Mutations at the interface of a nanobody designed against a Bacteroides regulator

The starting design is a nanobody set against a mostly helical surface of a putative transcriptional regulator from Bacteroides thetaiotaomicron.

Target sequence: MKDSTLQKLIDDLQQAVHTFFCTIDTGYVYPDEISGINHDIYSQINKLYDRQEEVMTTDQEAALCLALLMGYSVSMYANPEDEEKRKSVLVHSHRVLNSLPSSSLKHQLQDQLLKME

Starting nanobody: QVQLQESGGGLVQAGGSLRLSCAASGRTSSIFAIGWFRQAPGKEREFVATVYVPGDATVYADFVKGRFTLSRDNAKNMVYLQMNSLKPEDTAVYYCGAKAVIRERGLTYGRQYWGQGTQVTVSS

Here is the predicted structure of the unmutated complex.
């Protein structure tokens, strides 16, 4: 069965990162819960990364970059190719940022980039 | 800020054992995951083992196959990697890596910290 739309993958990854931080903030966590969420984030990063050429608009492209950067900021998994993927997304994010009008999305992407540089 | 210092590396014969230590200092209460990575010459850094601070869940890379055990002493901000049945292909610089939660300007994100690395050399 074919996976979800690109927009759903973008939204799901952002939500997964938010859920990860919310879970940490509760202060009470089952052992399998947090590691499972983190592994799922890594899986979602790879799914979204592999479909990044499907973006339809500059806003979607920026949201995709933001979602990927958010995911990389929390994932503990690092197979050998992951550093090159992360660097590629940083470069991609800078290009997109230059073409965005002033907006909440632009500010979010700027802030995320600054924190990861 | 978080600072990480590794120790315990060295030269060992195949089949031998080593115990690596990582001391964390600074804003350690913000660490949500801490673990070990390694980098052999000419290769990219790869995941070895991580413990997630909430719940003490430990995850290992498949190549470990029960040979390495990660443990944590939270009171002393120490993480240990017991490496047994070492093979020449385990030769690498081993890095302690940690992720910490940062909250700034209404945003919450993770930040990666690395130690300087400790050399492990396994001779045949």
């Amino acid at each position: 069965m074919k996976d979800s739309t690109l927009q759903k993958l973008i939204d799901d990854l952002q939500q997964a990162v938010h859920t990860f931080f919310c879970t940490i903030d509760t202060g009470y966590v089952y052992p399998d819960e947090i590691s499972g969420i983190n592994h799922d984030i890594y899986s979602q990063i790879n799914k979204l990364y592999d479909r990044q050429e499907e973006v339809m608009t500059t806003d979607q492209e920026a949201a995709l970059c933001l979602a990927l950067l958010m995911g990389y900021s929390v994932s503990m998994y690092a197979n050998p190719e992951d550093e090159e993927k992360r660097k590629s997304v940083l470069v991609h994010s800078h290009r997109v940022l230059n073409s965005l009008p002033s907006s909440s999305l632009k500010h979010q992407l700027q802030d995320q980039l600054l924190k990861m540089e | 800020q978080v600072q990480l210092q590794e120790s315990g590396g060295g030269l060992v014969q195949a089949g031998g054992s080593l115990r690596l230590s990582c001391a964390a200092s600074g804003r350690t209460s913000s660490i949500f995951a801490i673990g070990w990575f390694r980098q052999a010459p000419g290769k990219e850094r790869e995941f070895v083992a991580t413990v997630y601070v909430p719940g003490d869940a430990t995850v290992y890379a498949d190549f470990v196959k029960g040979r390495f055990t990660l443990s944590r002493d939270n009171a002393k901000n120490m993480v240990y990697l017991q490496m047994n049945s070492l093979k020449p292909e385990d030769t690498a610089v081993y890095y302690c890596g940690a992720k910490a939660v940062i909250r700034e300007r209404g945003l919450t994100y993770g930040r990666q910290y690395w130690g300087q690395g400790t050399q492990v050399t396994v001779s045949s």

The binder's CDR1 rests on target F20, I24 and V74, its CDR2 lies along target residues 29 to 38, and its CDR3 reaches target F21, D25, S73 and K115. All three loops and the framework meet the target loop around M76. Numbering is sequential along each chain, not by an antibody scheme. All structures are predicted, and every binding outcome is computed from their interfaces rather than measured.

The first mutation, R103M, replaces a CDR3 arginine that forms a salt bridge with target D25. The calculation strongly disfavors it, and the starting design is kept. No reliable pose emerges, probably because neutral methionine cannot pair with the aspartate.

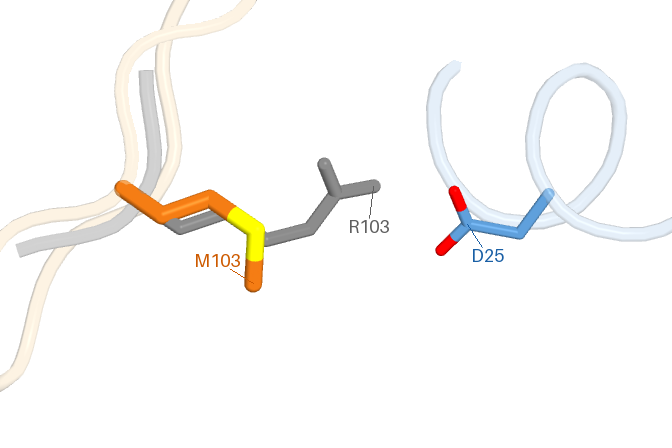
R103M overlaid on the earlier pose near target D25, with the old side chain gray, the new one orange and target residues blue. Each close-up shows one of several predicted models, with close polar atoms joined by dashes; only those that persist from model to model count as bonds in the text.

In CDR2, Y52 packs against target I34, S35, N38 and M76 and hydrogen-bonds to N38. Y52F is expected to be a stronger binder and becomes the best design so far. Phenylalanine loses the hydrogen bond but keeps all four neighbors, while small contacts shift elsewhere. This partly nonpolar site seems to value the ring more than the hydroxyl.

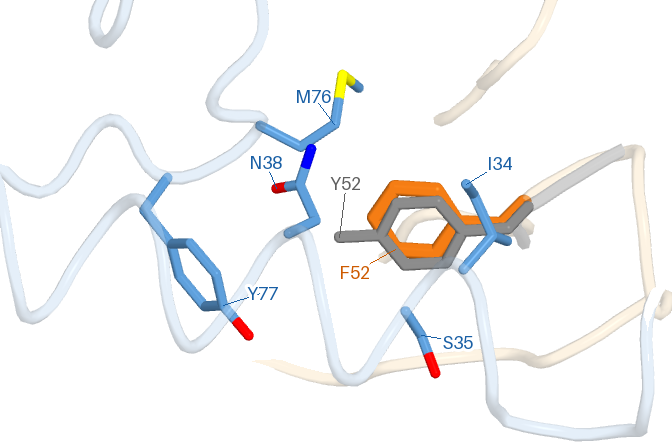
Y52F with target I34, S35, N38, M76 and Y77.

F52I exchanges that ring, with its four neighbors, for a branched aliphatic side chain. The variant is disfavored by the calculation, so F52 stays. Isoleucine touches target F20, I34 and M76 but leaves S35 and N38, and binder F37 and K99 lose their packing on M76. Hydrophobicity alone apparently cannot replace the ring's reach and flat shape.

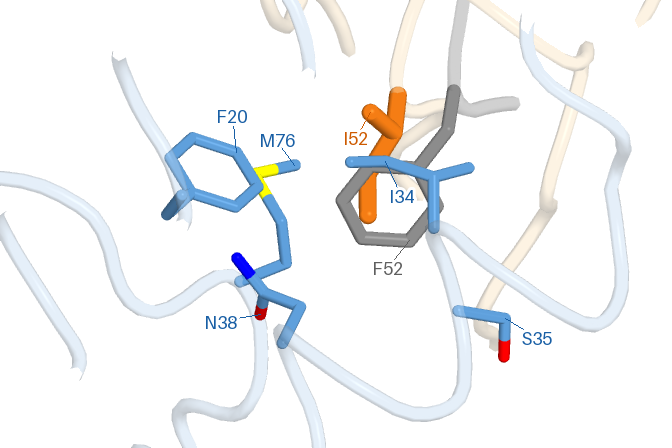
F52I with target F20, I34, S35, N38 and M76.

G55A adds a methyl group where CDR2 skims target V29, Y30 and P31. Predicted binding is essentially unchanged, and glycine is retained. Alanine packs on V29 and P31, but a salt bridge between binder E44 and target K87 disappears, perhaps offsetting the gain.

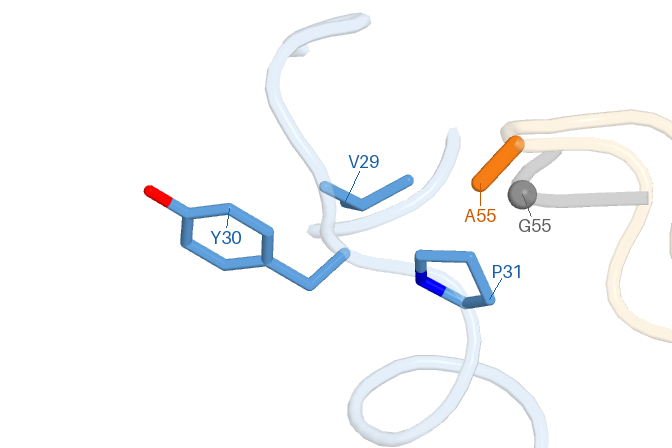
G55A with target V29, Y30 and P31.

Binder T50, also in CDR2, packs on target M76. The calculation favors T50A, which joins Y52F in the best design so far. Alanine still touches M76, and framework F47 now does too, although binder V101 leaves target I24. The smaller side chain probably lets the methionine settle further into the binder.

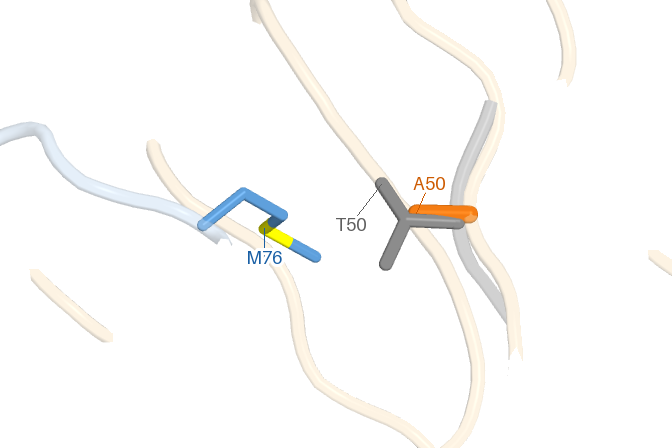
T50A with target M76.

Y109N alters a CDR3 tyrosine lying against target K115. The calculation treats the variant as about equal, and it is not carried forward. Asparagine keeps that contact and adds hydrogen bonds to target S73 and Q112, which may merely compensate for the lost aromatic surface.

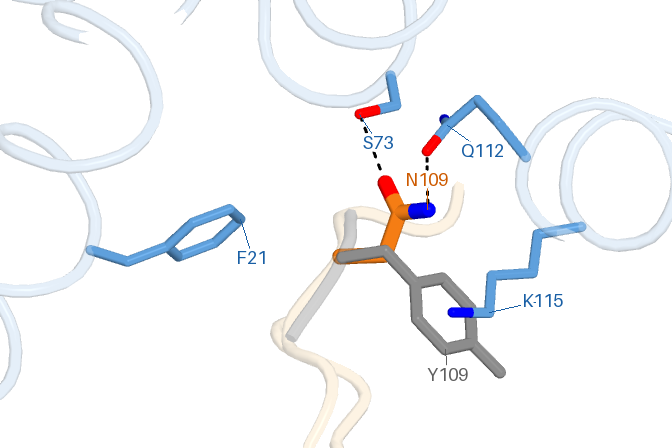
Y109N with target F21, S73, Q112 and K115.

K99 in CDR3 hydrogen-bonds to the backbone of target Y72 and S73 and packs on S73, V74 and M76. K99Y is expected to be a much weaker binder and is discarded. The complex cannot be modelled with confidence. Lysine's slim chain and charged tip likely suit the backbone carbonyls at this helix end in a way that a rigid ring cannot.

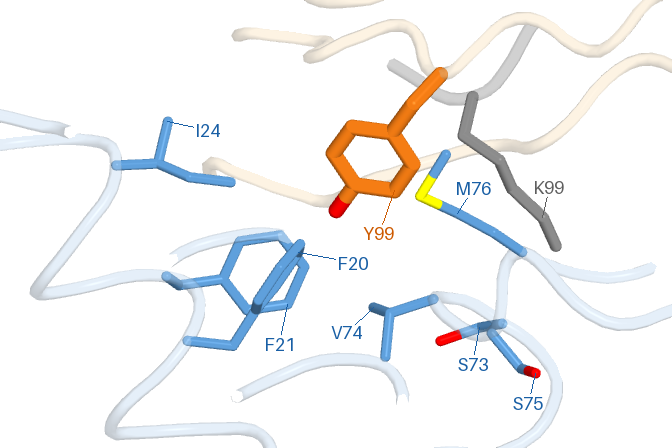
K99Y with target F20, F21, I24, S73, V74, S75 and M76.

F32L changes the CDR1 residue that covers target F20, I24 and V74. It is strongly disfavored by the calculation, and F32 remains. Leucine holds F20 and I24 but misses V74, and binder P54 loses target I34. It appears too small to span this hydrophobic patch.

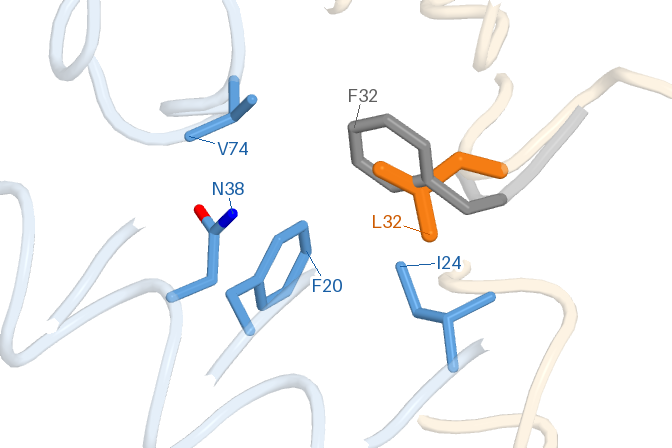
F32L with target F20, I24, N38 and V74.

In the best design so far, R111 of CDR3 only grazes target S73. R111P is predicted to bind far more weakly and is dropped. It yields no dependable pose, which so faint a contact does not explain. Proline may distort the loop, besides removing its charge at this position.

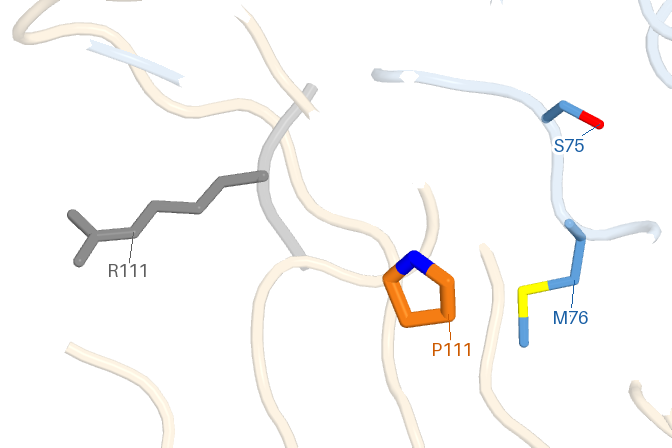
R111P overlaid on the earlier pose, with target S75 and M76.

G35Y places a large side chain at the end of CDR1, where glycine is in marginal contact with target M76. The calculation heavily disfavors the variant, so glycine stays. Tyrosine packs on M76, but binder F37 loses that residue and binder E44 loses target P80 and E83. The ring probably crowds the methionine's space and pushes the framework away.

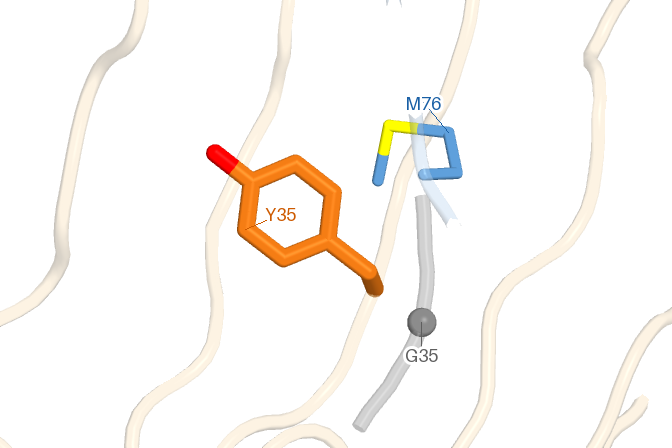
G35Y with target M76.

R111Y puts an aromatic ring in place of the arginine that brushes target S73. A much weaker binder is expected, and the mutation is left out. Tyrosine hardly reaches target M76, and the pose shifts. CDR3 gains contacts with target F21, S73 and E83, while binder F32, F37 and E44 lose V74, M76 and P80, respectively. Those new contacts seem a poor exchange for the central packing.

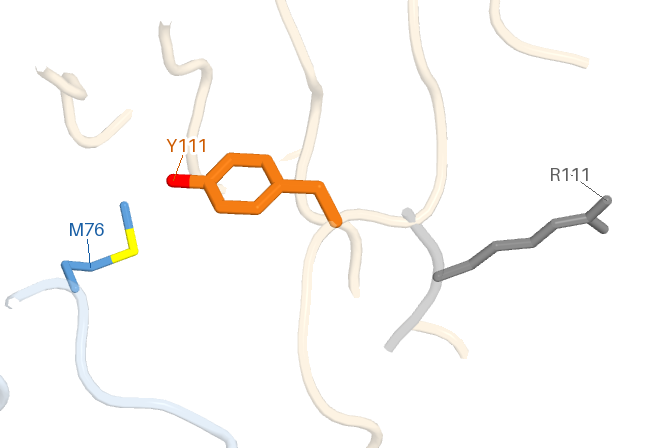
R111Y near target M76, with the old binder overlaid on the new pose.

R111K replaces the same lightly touching arginine with lysine. The calculation shows no clear preference, and arginine is kept. Lysine likewise just grazes target S73. Together, these substitutions suggest that the position needs a flexible, positively charged side chain, although its direct contacts do not show why.

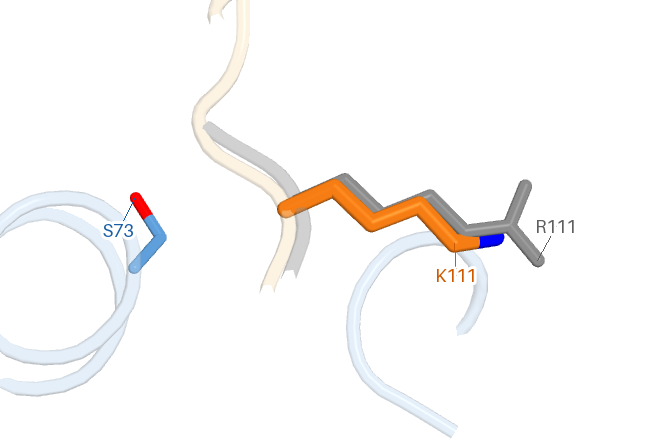
R111K with target S73.

A57H enlarges a CDR2 alanine that rests on target P31. This variant is favored by the calculation and becomes the best design so far, alongside Y52F and T50A. Histidine keeps P31, extends to target D32 and hydrogen-bonds to target S35. A polar ring plausibly suits this edge, adding packing and a hydrogen bond without displacing other contacts.

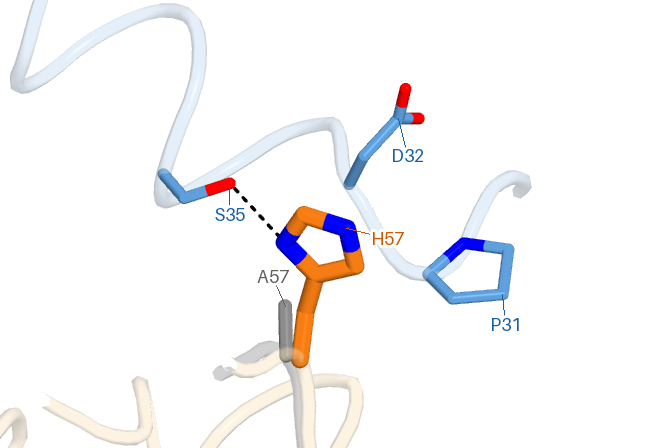
A57H with target P31, D32 and S35.

R103K changes the binder's salt-bridge partner for target D25. Expected binding stays about the same, and R103 remains. Lysine preserves the bridge. Given the methionine result, positive charge appears to matter more than which residue supplies it.

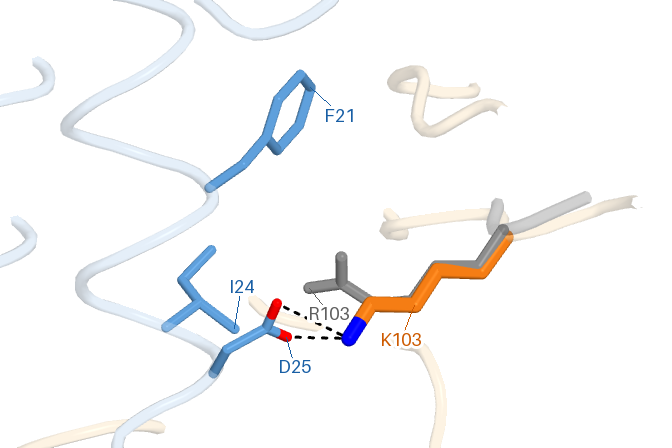
R103K with target F21, I24 and D25.

F32M puts a flexible chain where the CDR1 ring meets target F20, I24 and V74. It is expected to be a weaker binder and is set aside. Like leucine, methionine keeps F20 and I24 but loses V74, supporting the inference that the patch needs a broad aromatic face.

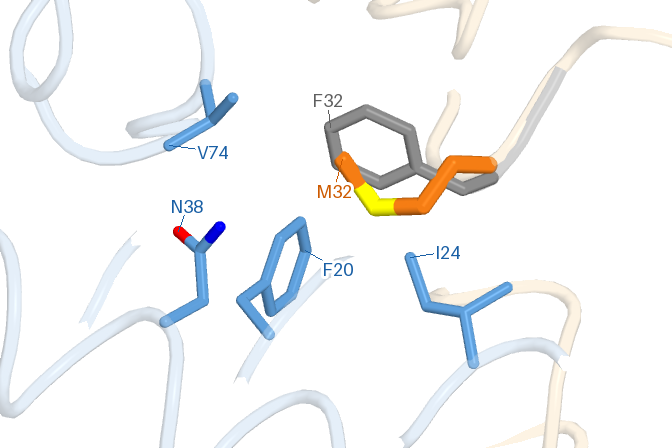
F32M with target F20, I24, N38 and V74.

L107 in CDR3 now makes only glancing contact with target K115. L107P is neither favored nor disfavored by the calculation, so leucine is retained. The proline backbone gains a hydrogen bond to K115, which may count for little at the rim of the interface.

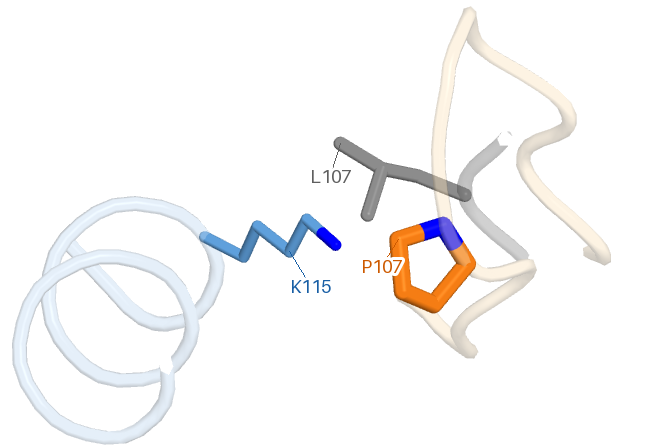
L107P with target K115.

A50I puts a larger, branched side chain where binder A50 touches target M76. The calculation disfavors it, and alanine stays. Isoleucine still packs on M76, but binder F47 no longer does. As with threonine, extra bulk here seems to keep the methionine from the framework ring.

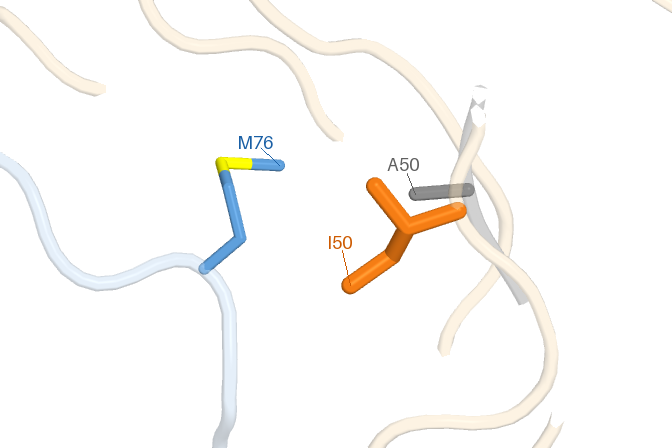
A50I with target M76.

The best design overall carries T50A, Y52F and A57H, all in CDR2. It has a confidently predicted interface and is expected to be a much stronger binder than the starting design.

Final nanobody: QVQLQESGGGLVQAGGSLRLSCAASGRTSSIFAIGWFRQAPGKEREFVAAVFVPGDHTVYADFVKGRFTLSRDNAKNMVYLQMNSLKPEDTAVYYCGAKAVIRERGLTYGRQYWGQGTQVTVSS

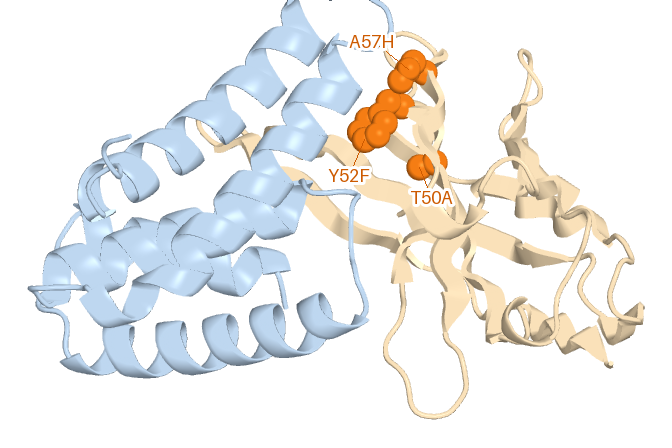
The final complex, with the target pale blue, the binder pale orange and side chains that differ from the start as orange spheres.

Against this target, the predictions favor a binder that leaves room for target M76 among its own A33, F37, F47, F52 and K99, with glycine at 35 and alanine at 50. They favor phenylalanine at binder 32 to span target F20, I24 and V74, and at 52 to lie along target I34, S35 and N38. Polar contacts are best supplied by lysine at 99 for the target backbone near S73, arginine or lysine at 103 for target D25, and histidine at 57 for target S35. Binder 111 also prefers arginine or lysine, whereas 55, 107 and 109 tolerate the changes tried without gain. The predictions argue against added bulk around M76, aliphatic replacements for the rings at 32 and 52, and uncharged residues at 99, 103 or 111.